# Shaping a nanobody against KHG-KDPG aldolase

The target is a bifunctional KHG-KDPG aldolase from Gloeobacterales. Its site is mostly helical, with short loops alongside, and the binder is a 119-residue nanobody. All structures and binding outcomes here are computed, and none comes from an experiment.

Target sequence: MSHALCHRFIEHRLLAIVRADSAPAALAIGRAVVTGGFRLVEVTLTTPGAEQVVGELRGSGGEVLVGCGTVLTPEAARRAIGWGAHFVVSPHTDPEIIATAHQLGALAIGGALTPNEIVAAWQAGADLIKVFPVAQVGGLAYLKALRGPFPDLPLLPTGGIGEDDYLDYLAAGATAVGVGQALAPQGEVREGRWGTVAGRASDWVMRLAEGNGCLVPGERR

Starting nanobody: QVQLQESGGGLVQAGGSLRLSCAASGSTFSDYTMGWYRQAPGKEREFVAAITDSGITNYRDSVKGRFTISRDNAKNTVYLQMNSLKPEDTAVYYCAALDFSGRRYRIYWGQGTQVTVSS

Residues are numbered sequentially along each chain, without an antibody numbering scheme. The nanobody's CDR1 reaches target R39, CDR2 lies around target T35 and S60, and CDR3 meets target H12 and shares the helix bearing V205 and M206 with the framework. Each design is made from the template, meaning the best design so far.

## 1. I107M

Methionine replaces isoleucine in CDR3, and predicted affinity falls. I107 rests against target M206 and A209, whereas M107 keeps only M206. Hydrophobic character alone seems insufficient to stand in for isoleucine, which stays in the template.

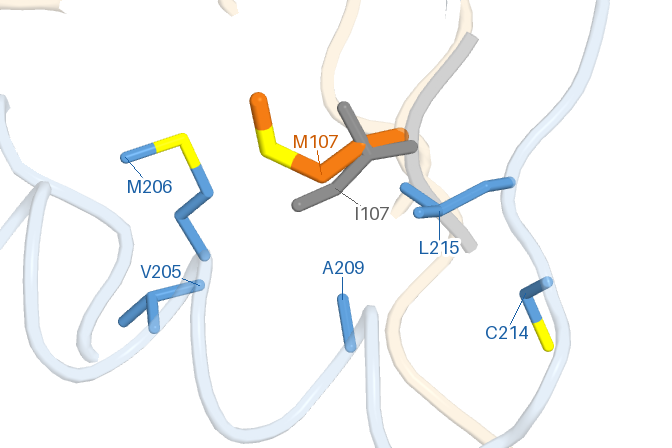
I107M near target M206 and A209, with the old side chain gray, the new one orange and target residues blue. These views use one predicted model apiece and draw its polar contacts as dashes; the discussion ignores those that don't recur across predictions.

## 2. T33N

This CDR1 mutation leaves predicted affinity about level. Asparagine preserves threonine's hydrogen bond to target R39 and adds bonds to the target backbone at V34 and T35. These may only repay the cost of taking the amide out of water. The template is unchanged.

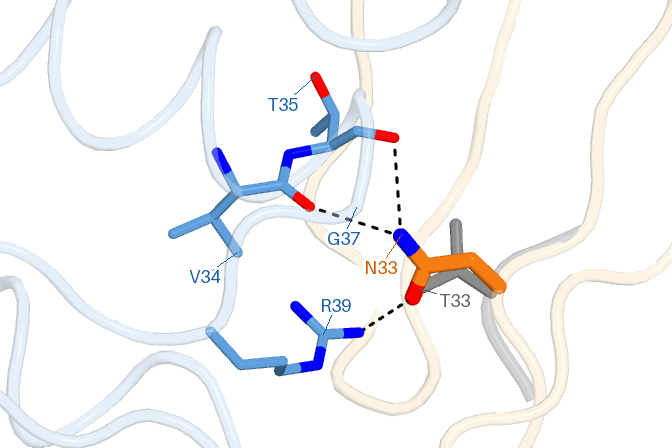
T33N beside target V34, T35 and R39.

## 3. R103T and I107T

Placing two threonines in CDR3 is expected to hurt badly. Position 103 only grazes target E11, before and after. T107 gives up target A209 and scarcely reaches M206, while binder A50, T52 and I56 lose their packing against target T35. This design alone cannot separate the two mutations, and neither is kept.

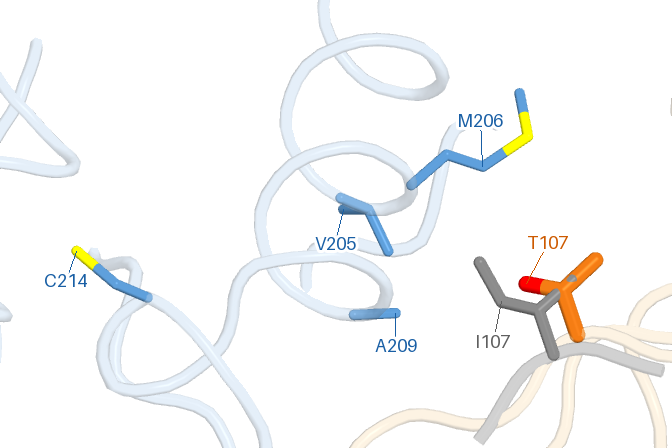
I107T with target V205, M206, A209 and C214.

## 4. I107T

With I107T alone, predicted affinity falls sharply, so this mutation is enough for a large loss. Threonine still meets target M206 but not A209, and binder I56 leaves target T35. A new salt bridge from binder D61 to target R193 does not compensate. A hydroxyl may be poorly suited to this nonpolar patch.

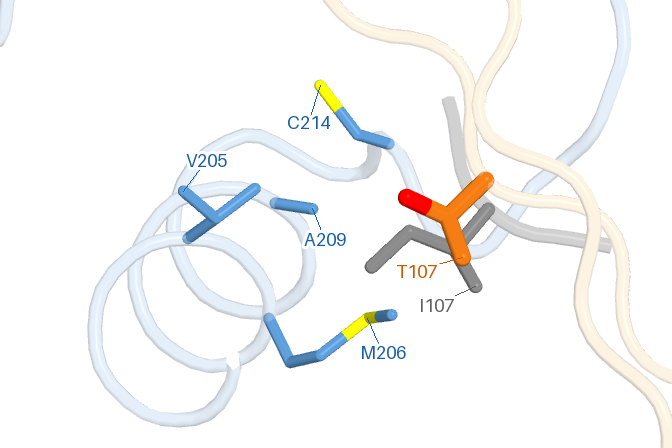
I107T beside target M206 and A209.

## 5. N58T and I107R

Mutating CDR2 and CDR3 together brings a steep fall in predicted affinity. In the template, N58 contacts target A32, T35 and A198 and hydrogen-bonds to T35, while I107 covers target M206 and A209. The new design cannot be placed reliably, so its contacts are unknown. Either the loss of the amide or a charge beside nonpolar residues could be responsible.

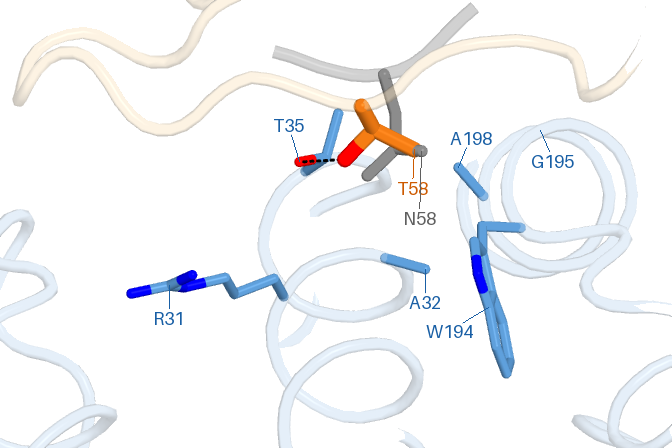
N58T among target A32, T35 and A198.

## 6. A50K and D53N

These two CDR2 mutations are expected to hurt greatly. Binder A50 sits against target T35, whereas D53 only skims the target's S60 to G62 stretch. No dependable arrangement emerges for the new complex. Lysine plausibly overfills the space that holds alanine's methyl group, although D53N may contribute.

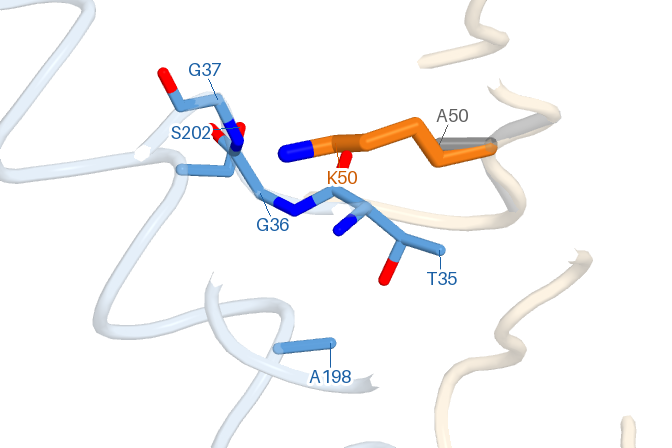
A50K laid onto the template's pose, near target T35, A198 and S202.

## 7. Y105I

Predicted affinity rises when isoleucine replaces this CDR3 tyrosine. The ring touches target H12, V205, L208 and A209, while isoleucine packs only against V205. The contacts do not explain the gain, though a compact aliphatic group may be easier to accommodate. This design becomes the template.

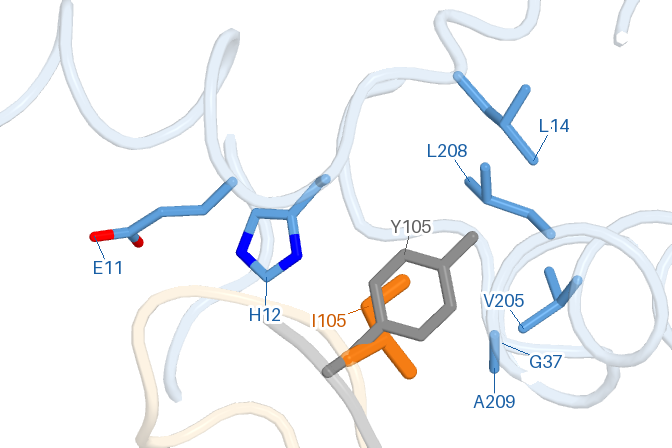
Y105I among target H12, V205, L208 and A209.

## 8. I105P

Proline at the same position is expected to hurt. It loses the packing against target V205 and merely brushes E11, H12, A209 and N212. Binder D53 also loses a hydrogen bond to the backbone of target G62. Proline may lack the necessary reach or bend the loop unfavorably, and I105 stays.

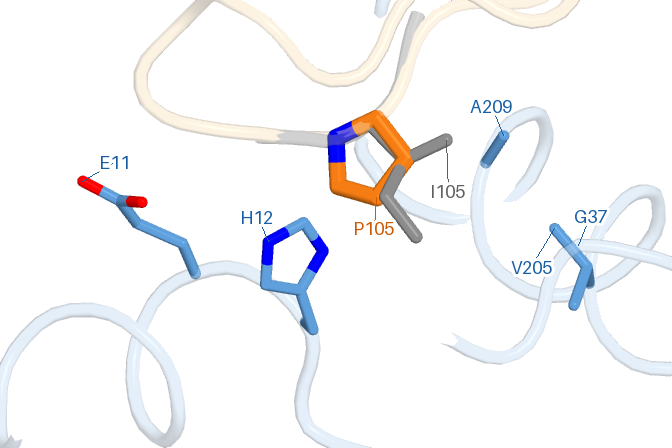
I105P near target H12, V205 and A209.

## 9. A50Q

Glutamine replaces alanine in CDR2, and predicted affinity falls steeply. Alanine fits against target T35, but the glutamine design has no trustworthy placement. Together with the earlier lysine design, this suggests that position 50 has little room for a long polar side chain.

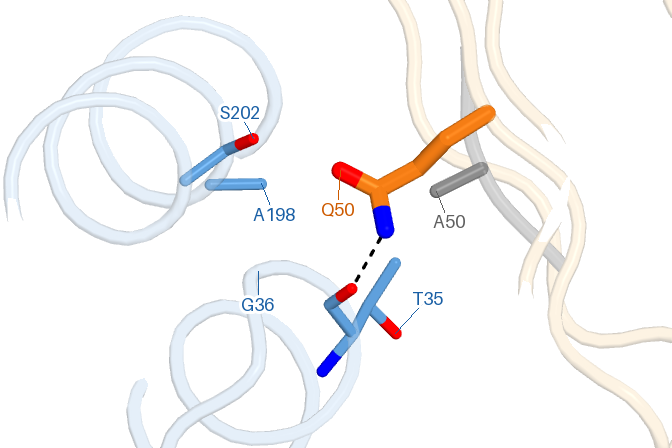
A50Q with target T35, G36, A198 and S202.

## 10. N58V, F100D, R103N and R104D

One CDR2 mutation and three in CDR3 are together expected to hurt severely. In the template, N58 bonds to target T35, F100 lies against target H12, G37 and R39, and R103 grazes target E11. R104 is close to target R13, a like charge, so aspartate there could ease repulsion. Any such benefit appears outweighed, but the new complex is too uncertain to show why.

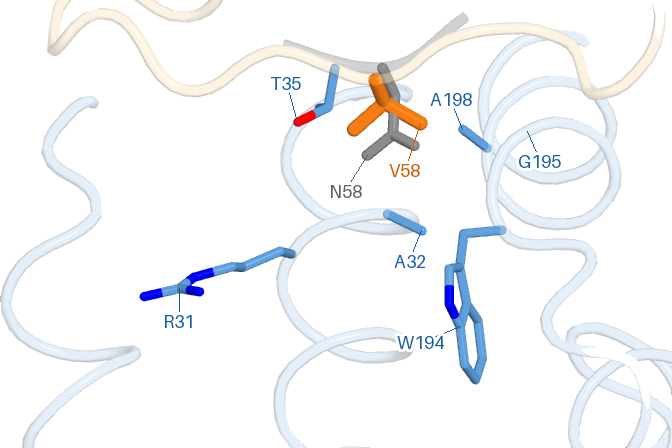
N58V near target A32, T35 and A198.

## 11. S54E and I105Y

Glutamate enters CDR2 as tyrosine returns to CDR3, and predicted affinity falls. E54 trades serine's hydrogen bond to the backbone of target S60 for packing against S60 and G61, and binder D53 loses its bond to target G62. Y105 leaves target V205 for H12, L208 and A209, bonding to the H12 backbone. The result agrees with the earlier preference for isoleucine, though S54E may share the cost.

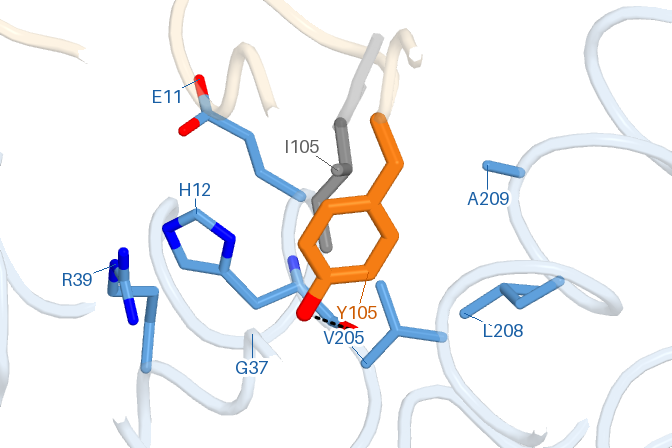
I105Y among target H12, V205, L208 and A209.

## 12. T33N, I56L, F100Y and R103E

This set spans all three CDRs and is expected to help. Y100 preserves the ring's contacts with target H12, G37 and R39 and adds a hydrogen bond to the G37 backbone. N33 keeps the bond to target R39 and gains one to the T35 backbone. L56 retains target R31 but loses S60, E103 remains marginal at target E11, and binder N58 loses its bond to target T35.

The added backbone bonds may anchor the nanobody, but no single mutation can take the credit, and T33N alone was neutral. All four pass into the template.

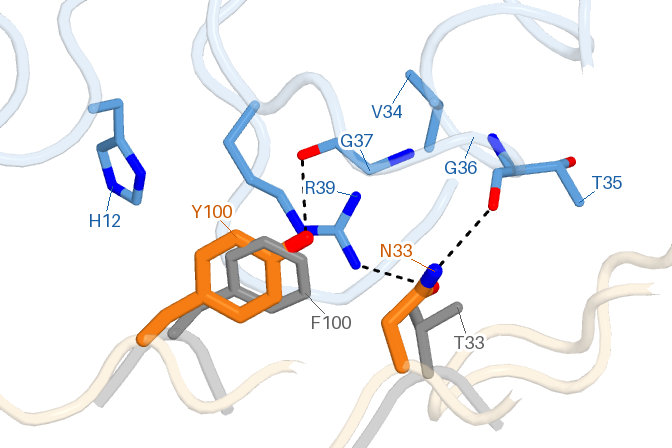
F100Y and T33N beside target H12, T35, G37 and R39.

## 13. R106P

A large fall in predicted affinity follows this CDR3 mutation. Arginine makes only glancing contact with target A209 and C214, yet the proline design cannot be positioned with confidence. Proline restricts the backbone and removes its amide hydrogen, so it may distort the loop that presents binder I105 and I107.

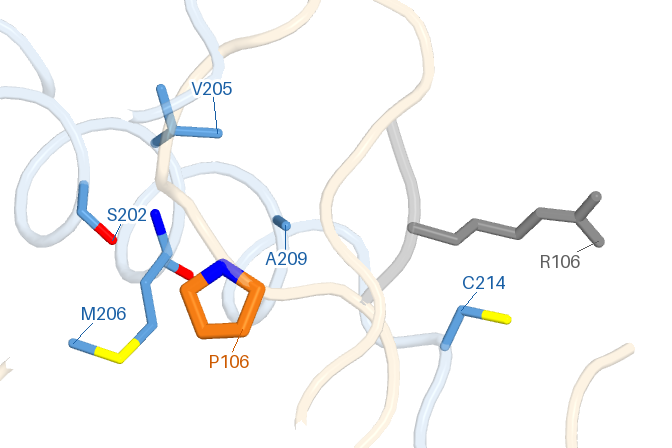
R106P laid onto the template's pose, near target M206, A209 and C214.

## 14. N58W and I105H

Aromatic rings at these CDR2 and CDR3 positions are expected to hurt badly. Template N58 lies against target T35 and A198. I105 meets target H12 and V205, and its backbone bonds to target N212. The new contacts are unresolved, leaving tryptophan's bulk and histidine's polarity as possible causes.

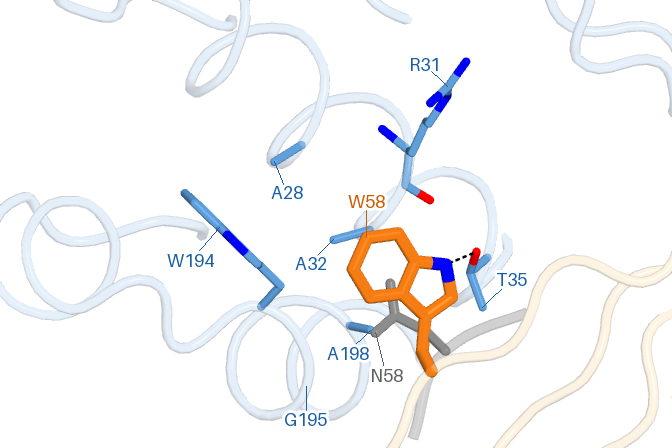
N58W among target T35, W194 and A198.

## 15. N33G and L98V

Predicted affinity falls sharply when these CDR1 and CDR3 residues shrink. Glycine loses asparagine's hydrogen bonds to target T35 and R39, and valine hardly reaches target V205, where leucine packs. Binder D61 also loses contact with target G195. Both positions may need their reach, but their effects are not separated.

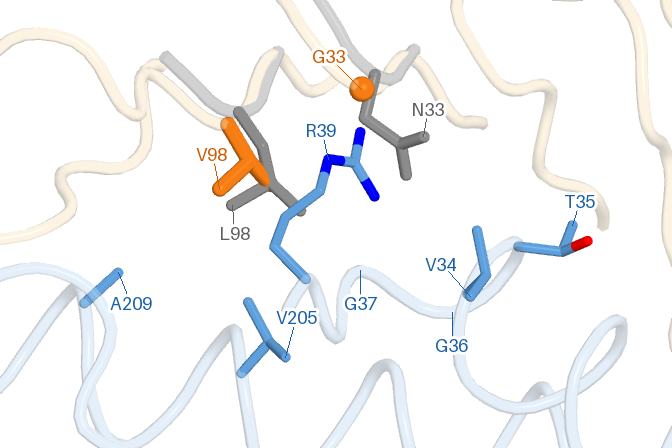
N33G and L98V with target T35, R39 and V205.

## 16. Y100L and I105F

This pair of CDR3 mutations is expected to hurt greatly. L100 still touches target G37 and R39 but loses H12 and the bond to the G37 backbone. F105 adds target L208 and A209 to H12 and V205, while losing the backbone bond to N212. Elsewhere, binder N33 gains a bond to target V34, but binder F47, A50 and R104 each lose packing. The pair may shift how the whole nanobody sits.

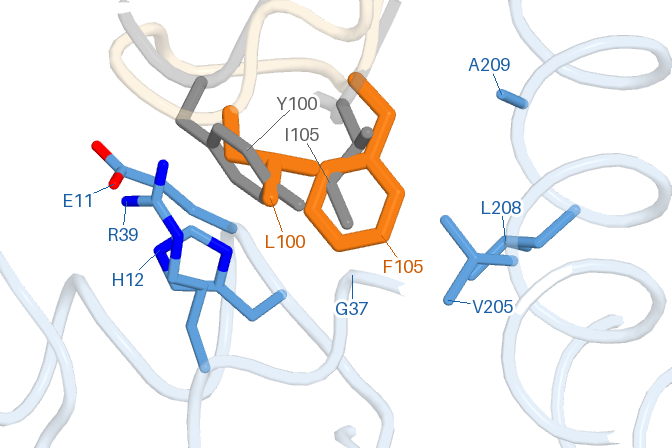
I105F and Y100L near target H12, G37, R39 and V205.

## 17. N58E and I107G

With glutamate in CDR2 and glycine in CDR3, predicted affinity rises. E58 keeps target T35 and A198 and extends to W194. G107 gives up close packing against target M206 and A209, while framework Y37 gains hydrogen bonds to the side chain and backbone of target D203. Binder L56 moves from target R31 to S60, and binder D61 loses target G195.

Glycine may let the nanobody settle differently against the helix, or glutamate's benefit may outweigh a cost at 107. Both mutations are kept.

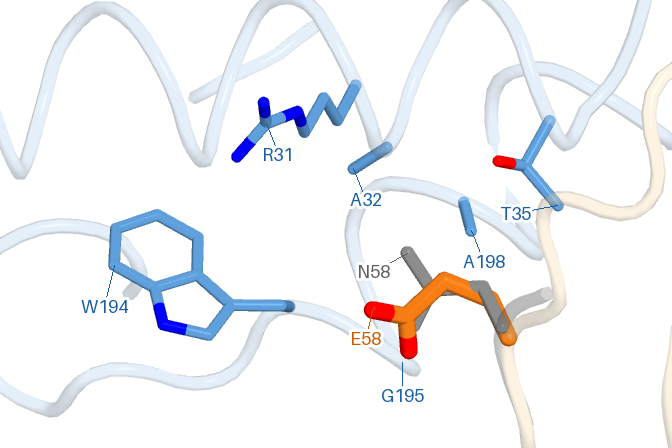
N58E beside target T35, W194 and A198.

## The final design and what the target favors

Design 17 is the best overall, with predicted affinity far above the start. It carries T33N, I56L, N58E, F100Y, R103E, Y105I and I107G, and its interface is modelled with confidence.

Final nanobody: QVQLQESGGGLVQAGGSLRLSCAASGSTFSDYNMGWYRQAPGKEREFVAAITDSGLTEYRDSVKGRFTISRDNAKNTVYLQMNSLKPEDTAVYYCAALDYSGERIRGYWGQGTQVTVSS

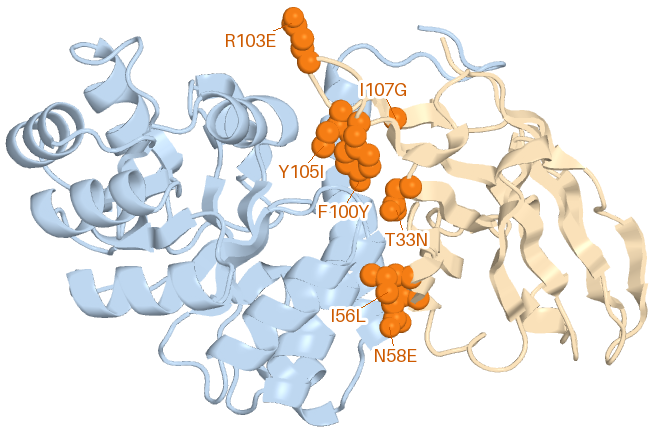
The final complex, with the target pale blue, the binder pale orange and side chains that differ from the start as orange spheres.

Around target T35 to R39, the predictions favor a close fit with hydrogen bonds to the backbone. That means a small alanine at binder position 50, a hydrogen-bonding residue such as asparagine or threonine at 33, and an aromatic ring at 100, where tyrosine also bonds to target G37. Binder D53 and S54 add bonds to the target backbone at G62 and S60. Position 58 accommodates asparagine or glutamate, although it is never mutated alone.

Along the target helix bearing V205 and M206, the predictions favor aliphatic side chains at binder positions 98 and 105, with isoleucine preferred to tyrosine at 105. The framework contributes too: Y37 bonds to target S202 and D203, F47 rests on the helix, and W109 meets target M206 and E210. Position 107 follows no simple size rule, since isoleucine outperforms methionine and threonine, yet glycine appears in the best design alongside E58.

The predictions argue against long polar residues at 50, proline at 105 or 106, and threonine at 107. Less certainly, because the evidence comes from combined mutations, they also disfavor removing the ring at 100 or trimming positions 33 and 98 to glycine and valine.